Side-chain chemistry at an antibody interface with RNF180

Our target was the E3 ubiquitin-protein ligase RNF180 from lice (Phthiraptera), possibly just one domain of it, with this sequence: MQVHSVKCRKCRFLLFLHPENTLNNAHAISISQQNINNVLCSTVQEDNLWFLQESNLPSWISDLVDKANWTKGKVHCPNCQSRLGSFDFISGNKCQCGNNLLPPVHIVKCKVDCHVKN

The binder was an antibody Fv, numbered sequentially along each chain, and it began as: VH: EVQLLESGGGLVQPGGSLRLSCAASGLTSPPYGATWVRQAPGKGLEWVSGISSSGGSTYYADSVKGRFTISRDNSKNTLYLQMNSLRAEDTAVYYCAKLSLLGGPKWYWGQGTLVTVSS VL: DIQMTQSPSSLSASVGDRVTITCRSSQGIKILLAWYQQKPEKAPQSLIYAASILQSGVPSRFSGSGSGTDFTLTISNLQPEDFATYYCQQFKSYPRTFGGGTKVEIK

Here is the predicted structure of the unmutated complex.
Amino acid sequence: MQVHSVKCRKCRFLLFLHPENTLNNAHAISISQQNINNVLCSTVQEDNLWFLQESNLPSWISDLVDKANWTKGKVHCPNCQSRLGSFDFISGNKCQCGNNLLPPVHIVKCKVDCHVKN
Amino acid sequence: EVQLLESGGGLVQPGGSLRLSCAASGLTSPPYGATWVRQAPGKGLEWVSGISSSGGSTYYADSVKGRFTISRDNSKNTLYLQMNSLRAEDTAVYYCAKLSLLGGPKWYWGQGTLVTVSS
Amino acid sequence: DIQMTQSPSSLSASVGDRVTITCRSSQGIKILLAWYQQKPEKAPQSLIYAASILQSGVPSRFSGSGSGTDFTLTISNLQPEDFATYYCQQFKSYPRTFGGGTKVEIK
Repeated sequence: MQVHSVKCRKCRFLLFLHPENTLNNAHAISISQQNINNVLCSTVQEDNLWFLQESNLPSWISDLVDKANWTKGKVHCPNCQSRLGSFDFISGNKCQCGNNLLPPVHIVKCKVDCHVKN
Repeated sequence: EVQLLESGGGLVQPGGSLRLSCAASGLTSPPYGATWVRQAPGKGLEWVSGISSSGGSTYYADSVKGRFTISRDNSKNTLYLQMNSLRAEDTAVYYCAKLSLLGGPKWYWGQGTLVTVSS
Repeated sequence: DIQMTQSPSSLSASVGDRVTITCRSSQGIKILLAWYQQKPEKAPQSLIYAASILQSGVPSRFSGSGSGTDFTLTISNLQPEDFATYYCQQFKSYPRTFGGGTKVEIK
């Protein structure tokens, strides 16, 4: 276990504790330190993103999705409102490899900071 | 198979109270948004109340606000509607509906439970 | 509150017909509209989500279109099982209001 928490880069608000339980790659595989930069397929451009499955949304994201009635919208930090990513439950976006539907929620890696436990 | 089953309907006099329950089976994903919808005899559908997936936000139609309370117990996958100060115009079949995301967003509906308010 | 005006309130049609049902909102709701089918003495069933997305298991003869304030449900090649009442519902705001319904009857 390499990454223990993920915080908003702007305000340091704790977004995910134990992100291996919630954050995935574009093929819905849980992240780890070894998986953070793994190439999931040779053409994937989503390596700057972490994804979440609809079954594993933390409450602050599920509240945003509830307000949008599970369609699509933007993910903002609950503390400072910095734009962190997006969600889309209706477009059916696929990975560039064509084999998988992308998970419906994503966070942009450069908008957050990882904290690694020593 | 997703199944929703409402219970708790019946005959009650004006001013009385009833508590409706909606138990879900076949939904194994985390609880999502839920709602109550009613239909008076021979009439259309009327949205009554909604609750967020966490239970942190609740919403009501003006016609029931202050009299009805929606709640949920996610450990039992059960939705409730406490109905107080019932009036004749509350007579309806009450349906619960719950959101599932398997294969995209879809609302599943229960079979309904009849509430009759008359003296 | 957003009022949903559904028309016609009823219509008569024959098997094989193409029917069109409209729903108009009193305010812009983007694509945040759903369509439901209700057969007599049955619970409603989902048909269309987000104005145009066909729910799984719904026959392709059903289609939805529109955005903003004007929405349409179209049934091509009407079948005996399609004689039912149809409702629209907006998801833009609370209360999440329904249209008044359209009863489709056999001619």

The site on the target combined helical residues S59, S62, D63 and V65 to K67 with loop residues E54 to L57, N69 to T71, F89 and I90. All the structures and binding effects you will meet came from prediction, and none from a laboratory measurement. Each round was built on, and compared with, the best design so far, which I will call the template.

We began with heavy-chain S54->L/L99->Y, and when this was modeled, the complex was greatly destabilized. Heavy-chain S54 had only grazed target D63, while L99 lay against target W70. The variant could not be placed reliably, so we could not tell which substitution was responsible.

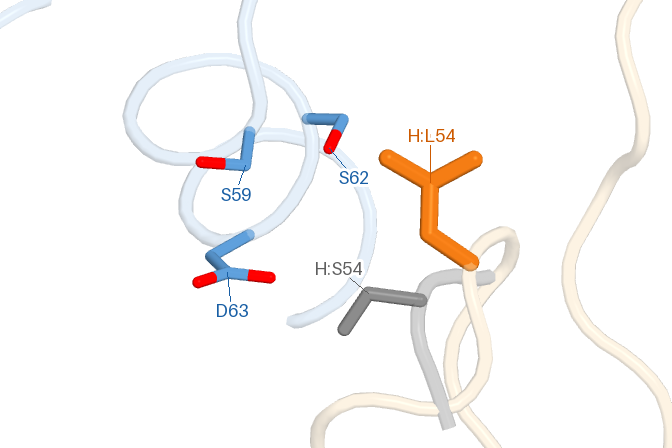
Heavy-chain S54->L is shown near target S59, S62 and D63, with the old side chain gray, the new one orange and the target's residues blue. Here and below, any dashes link polar atoms that lie close in one sampled model; the text goes by what most predictions agree on, which may be fewer bonds.

With light-chain F91->Y/K92->Y in place, the target was predicted to be engaged less well than by the template. Light-chain F91 had rested on target N69, and K92 had no consistent partner. A new hydroxyl or a lost charge could have mattered, but no dependable structure emerged to tell us.

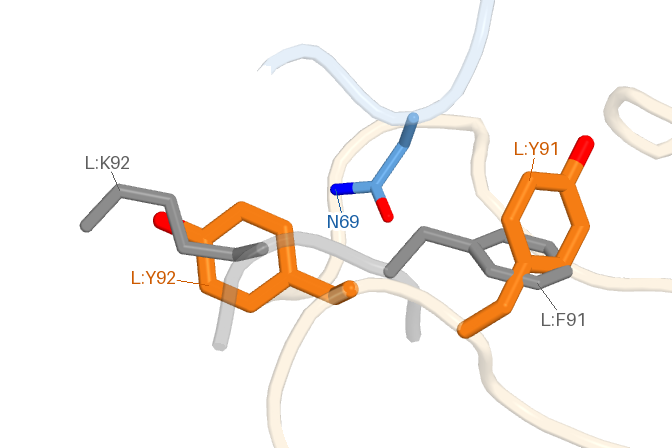
Light-chain F91->Y/K92->Y is shown with target N69.

Next, heavy-chain L99->F with light-chain R96->Y was expected to weaken binding. The leucine had contacted target W70, and the arginine had sat at the edge of target D66 and N69. The new arrangement was uncertain, though removing a positive charge near an aspartate may have cost something.

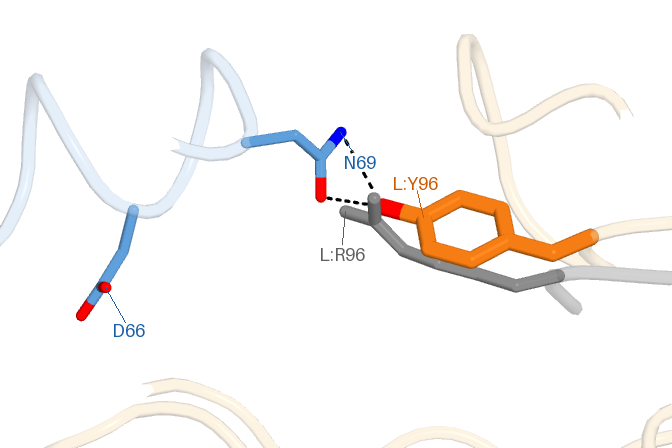
Light-chain R96->Y is shown with target D66 and N69.

Heavy-chain S54->Y, modeled alone, strongly destabilized the complex. A small polar group near target D63 became a large ring, and the Fv lost any well-defined placement. The serine's faint contact hardly explained so large an effect.

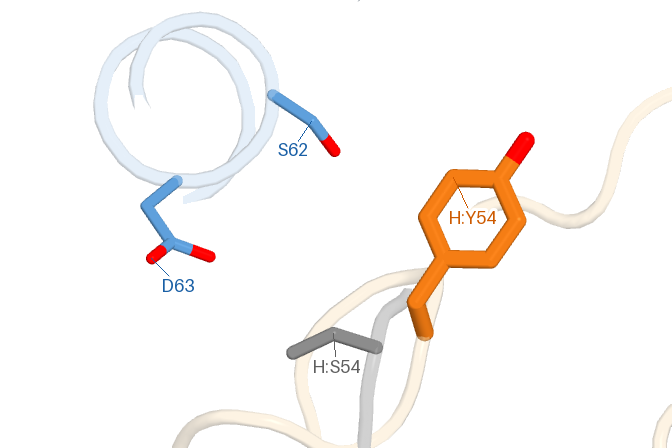
Heavy-chain S54->Y is shown with target S62 and D63.

Carrying heavy-chain S52->K/L99->W, the Fv engaged the target far worse than the template in the prediction. Heavy-chain S52 had sat against target D66, so you might have imagined a salt bridge from lysine, but no trustworthy pose appeared. Every aromatic tried at heavy-chain 99 had now fared poorly, although always alongside another substitution.

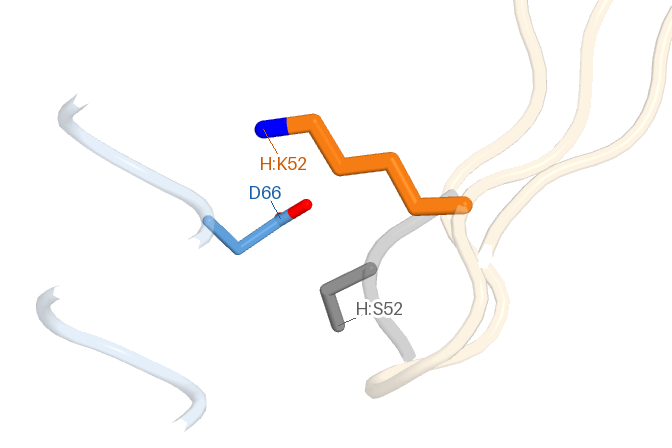
Heavy-chain S52->K is shown with target D66.

Heavy-chain L101->A/P105->E was expected to weaken binding severely. Heavy-chain L101 had reached across target E54, W70 and F89, and P105 had brushed the same rings. The model was unsure of the new complex, but trimming the leucine and putting a charge beside an aromatic patch plausibly spoiled hydrophobic packing.

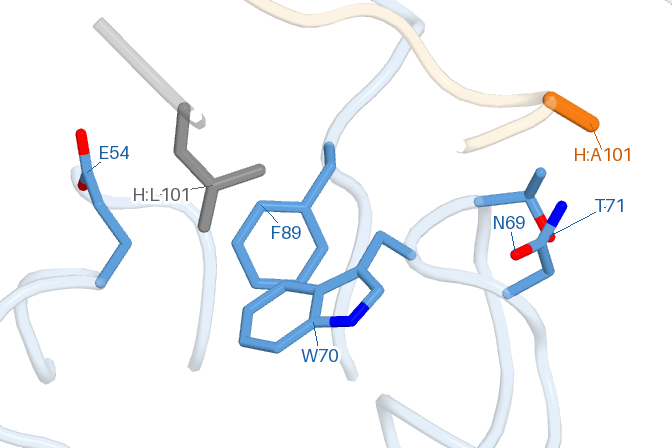
Heavy-chain L101->A, laid onto the earlier design's pose, is shown with target E54, W70 and F89.

When heavy-chain L99->I was modeled, the complex was stabilized, and this became the template. Isoleucine met target W70 just as leucine had, but its surroundings shifted. Heavy-chain Y32 moved from target W70 to L57 and S62, heavy-chain L102 reached target E54, and light-chain Y49 let go of target I90. Branching closer to the backbone may have seated the loops better without adding bulk.

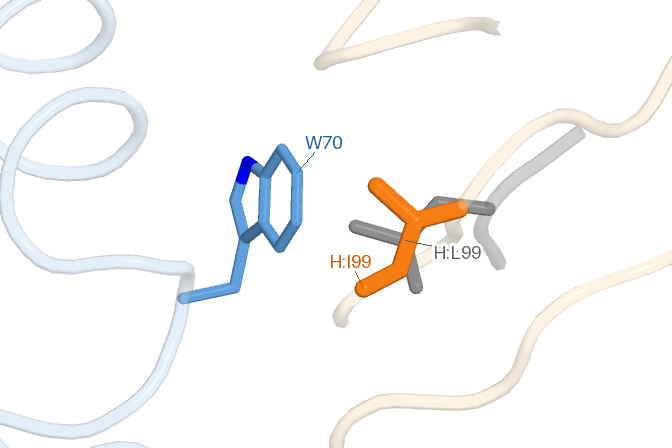
Heavy-chain L99->I is shown with target W70.

With heavy-chain G33->R/W107->V, predicted engagement fell far below the template's. The glycine backbone had hydrogen-bonded to target D66, and the tryptophan had lain against target W70. No reliable pose resulted; arginine may have crowded a close approach, while valine offered much less surface than the ring.

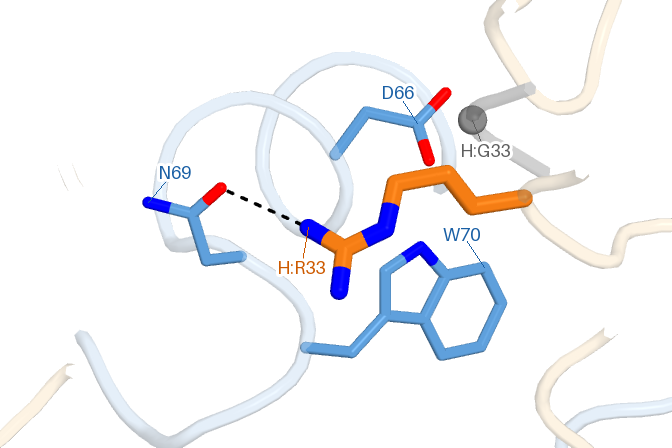
Heavy-chain G33->R is shown with target D66, N69 and W70.

Heavy-chain Y32->V with light-chain F91->L was expected to reduce binding. The tyrosine had hydrogen-bonded to the target's E54 backbone and leaned on L57 and S62, whereas valine touched W70 instead. Light-chain L91 still met target N69, but without the earlier backbone hydrogen bond. Heavy-chain L102 and W107 also lost their contacts, suggesting a looser interface overall.

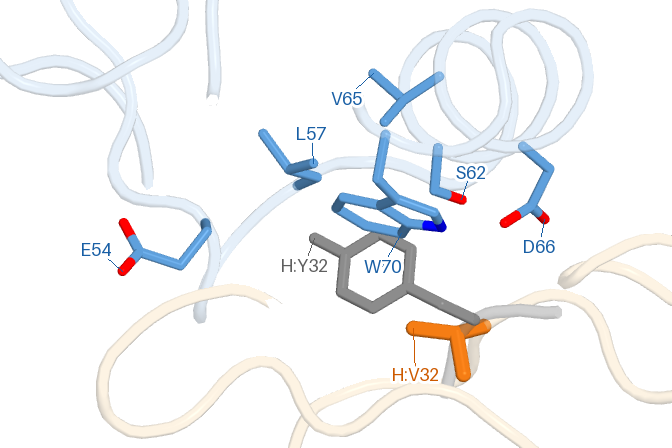
Heavy-chain Y32->V is shown with target E54, L57, S62 and W70.

Modeling heavy-chain L101->V with light-chain I31->L destabilized the complex markedly. Valine kept target W70 and F89 and added E54, while light-chain 31 lost a marginal touch on target I90. Elsewhere, heavy-chain Y32 returned to target W70, but heavy-chain P105 left target F89, heavy-chain W107 left W70, and light-chain R96 lost its hydrogen bond to target N69. Perhaps the shorter side chain kept its partners at its neighbors' expense.

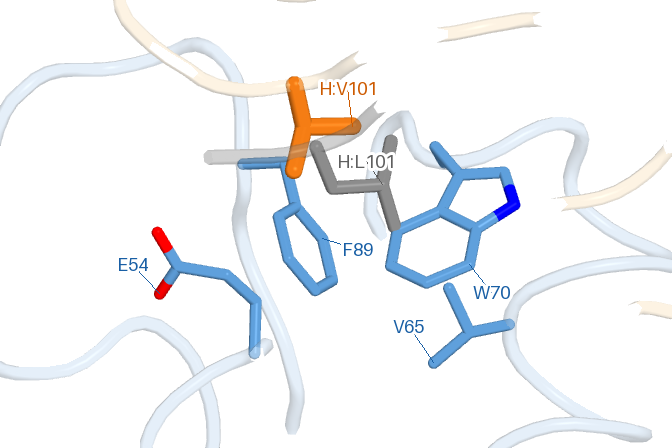
Heavy-chain L101->V is shown with target E54, W70 and F89.

With heavy-chain Y32->W/L101->Y, the modeled Fv held the target much less well than the template did. Tryptophan kept none of the tyrosine's contacts and found no steady replacement. Heavy-chain Y101 covered target E54, W70 and F89, yet heavy-chain L102 and W107 came away from the target. The larger rings may have disturbed the fit.

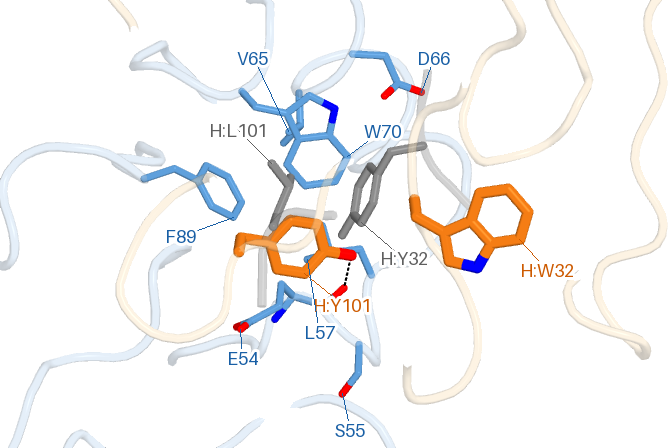
Heavy-chain Y32->W/L101->Y is shown with target E54, L57, W70 and F89.

Light-chain Y49->H/R96->K was expected to weaken binding sharply. Both original residues had hydrogen-bonded to target N69, the framework tyrosine reaching its backbone. The variant's placement was unresolved, but histidine is shorter than tyrosine and lysine lacks arginine's flat array of donors, so those bonds may have been hard to reproduce.

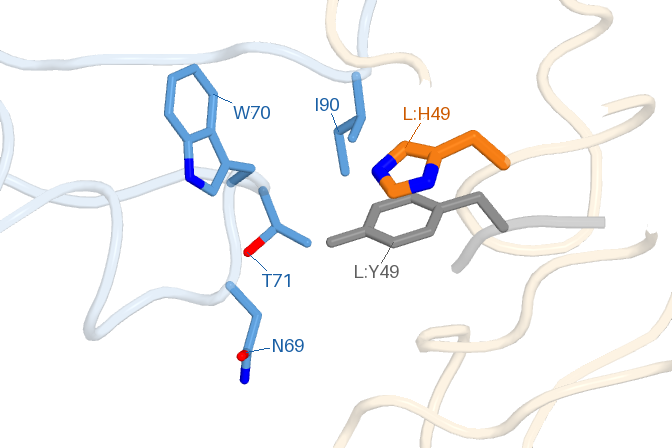
Light-chain Y49->H is shown with target N69, W70, T71 and I90.

When heavy-chain G33->A and light-chain F91->R were modeled together, the complex was greatly destabilized. Alanine rested on target D66 in place of glycine's backbone hydrogen bond. Arginine still contacted and hydrogen-bonded to target N69, and light-chain R96 gained a bond to the target's D66 backbone. However, heavy-chain S53 lost a hydrogen bond to D66, and heavy-chain L102 and P105 slipped off target E54 and I90. A second arginine close to light-chain R96 may have been awkward.

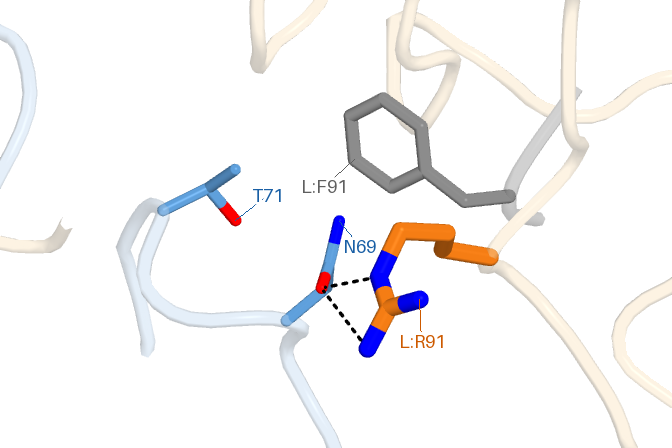
Light-chain F91->R is shown with target N69 and T71.

With heavy-chain Y32->L/G33->S, the target was predicted to be engaged about as well as by the template, which we kept. Leucine retained only target S62, while serine hydrogen-bonded to target D66 and touched W70. Heavy-chain P105 and light-chain F91 also reached W70, and light-chain L32 reached target N69, but heavy-chain S53 lost its bond to target S62. Gains and losses apparently balanced.

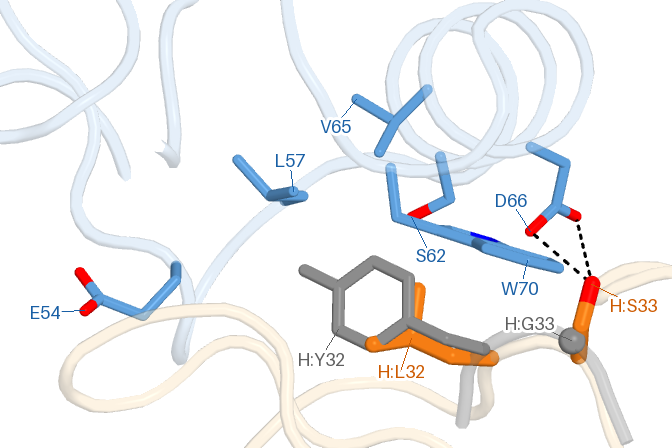
Heavy-chain Y32->L/G33->S is shown with target E54, S62, D66 and W70.

Heavy-chain S54->Y/S57->D was expected to improve binding, and both were carried forward. Tyrosine traded serine's hydrogen bond to target D63 for packing along the helix at S59 and S62. Aspartate, where serine had lacked a steady partner, formed a salt bridge with target K67. Heavy-chain Y32 gave up target L57 and S62, and heavy-chain S53 its bond to S62. Recall that this same tyrosine had done very badly alone. The salt bridge may have anchored its loop, but the template now also carried heavy-chain I99, so the credit could not be divided.

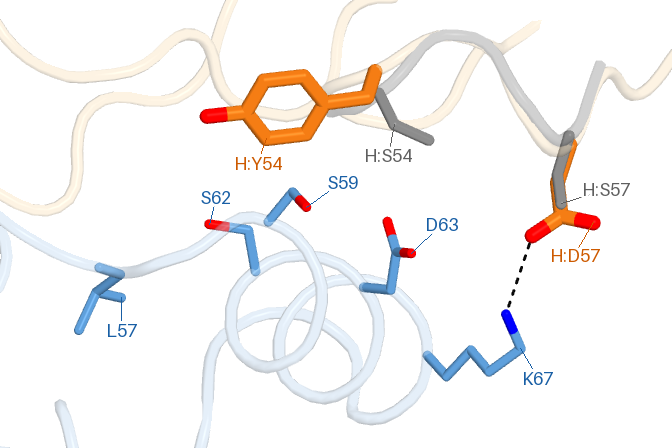
Heavy-chain S54->Y/S57->D is shown with target S59, S62, D63 and K67.

When heavy-chain G33->A/L102->I was modeled, the complex was stabilized, giving a new template. Glycine had by now only skimmed target D66 and W70, whereas alanine's methyl settled against W70. Isoleucine kept target E54 and added S55, and heavy-chain L101 regained E54. Both plausibly filled small gaps. In hindsight, the earlier loss with this alanine may have reflected its light-chain F91->R partner or the older template.

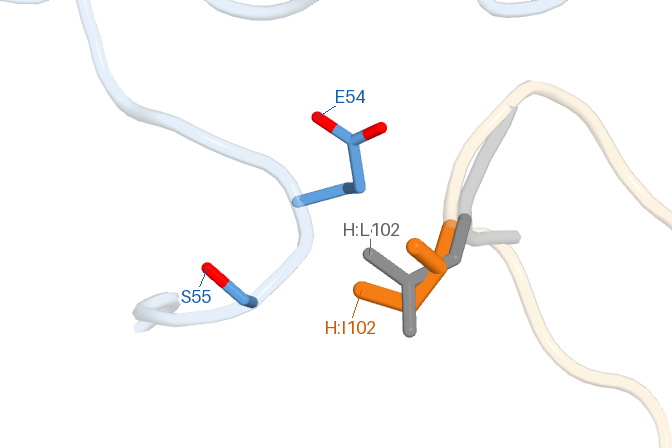
Heavy-chain L102->I is shown with target E54 and S55.

That left heavy-chain G33->A/S54->Y/S57->D/L99->I/L102->I, with the light chain unchanged, as the best design overall. It had a confidently modeled interface and was predicted to bind far better than the start. Its sequence was: VH: EVQLLESGGGLVQPGGSLRLSCAASGLTSPPYAATWVRQAPGKGLEWVSGISSYGGDTYYADSVKGRFTISRDNSKNTLYLQMNSLRAEDTAVYYCAKISLIGGPKWYWGQGTLVTVSS VL: DIQMTQSPSSLSASVGDRVTITCRSSQGIKILLAWYQQKPEKAPQSLIYAASILQSGVPSRFSGSGSGTDFTLTISNLQPEDFATYYCQQFKSYPRTFGGGTKVEIK

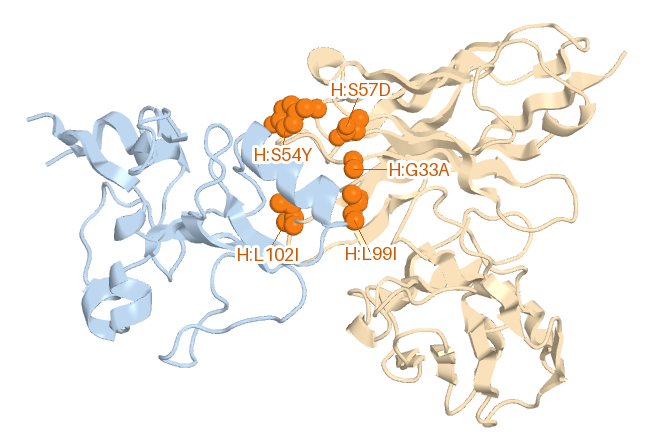
The whole final complex is shown with the target pale blue, the binder pale orange and the side chains that differ from the start as orange spheres.

So what did this target want? Around target W70 and F89, the predictions favored a close hydrophobic fit: a small residue at heavy-chain 33, isoleucine at 99, leucine at 101, and P105 and W107 retained. At target E54 and S55, they favored isoleucine at heavy-chain 102. Along the helix, they favored heavy-chain S52 and S53 at target D66, and tyrosine at heavy-chain 54 when accompanied by an aspartate at 57 facing target K67. Target N69 was best served by the original light-chain Y49, F91, K92 and R96, through side-chain and backbone hydrogen bonds, while light-chain Y49 and I53 covered target I90.

The predictions argued against aromatics at heavy-chain 99, a smaller or larger residue at 101, long basic side chains at 33 or 52, and replacing the light-chain residues around target N69. Those warnings all came from paired substitutions, so hold them loosely: as heavy-chain 33 and 54 showed, the same residue could fare very differently in different company.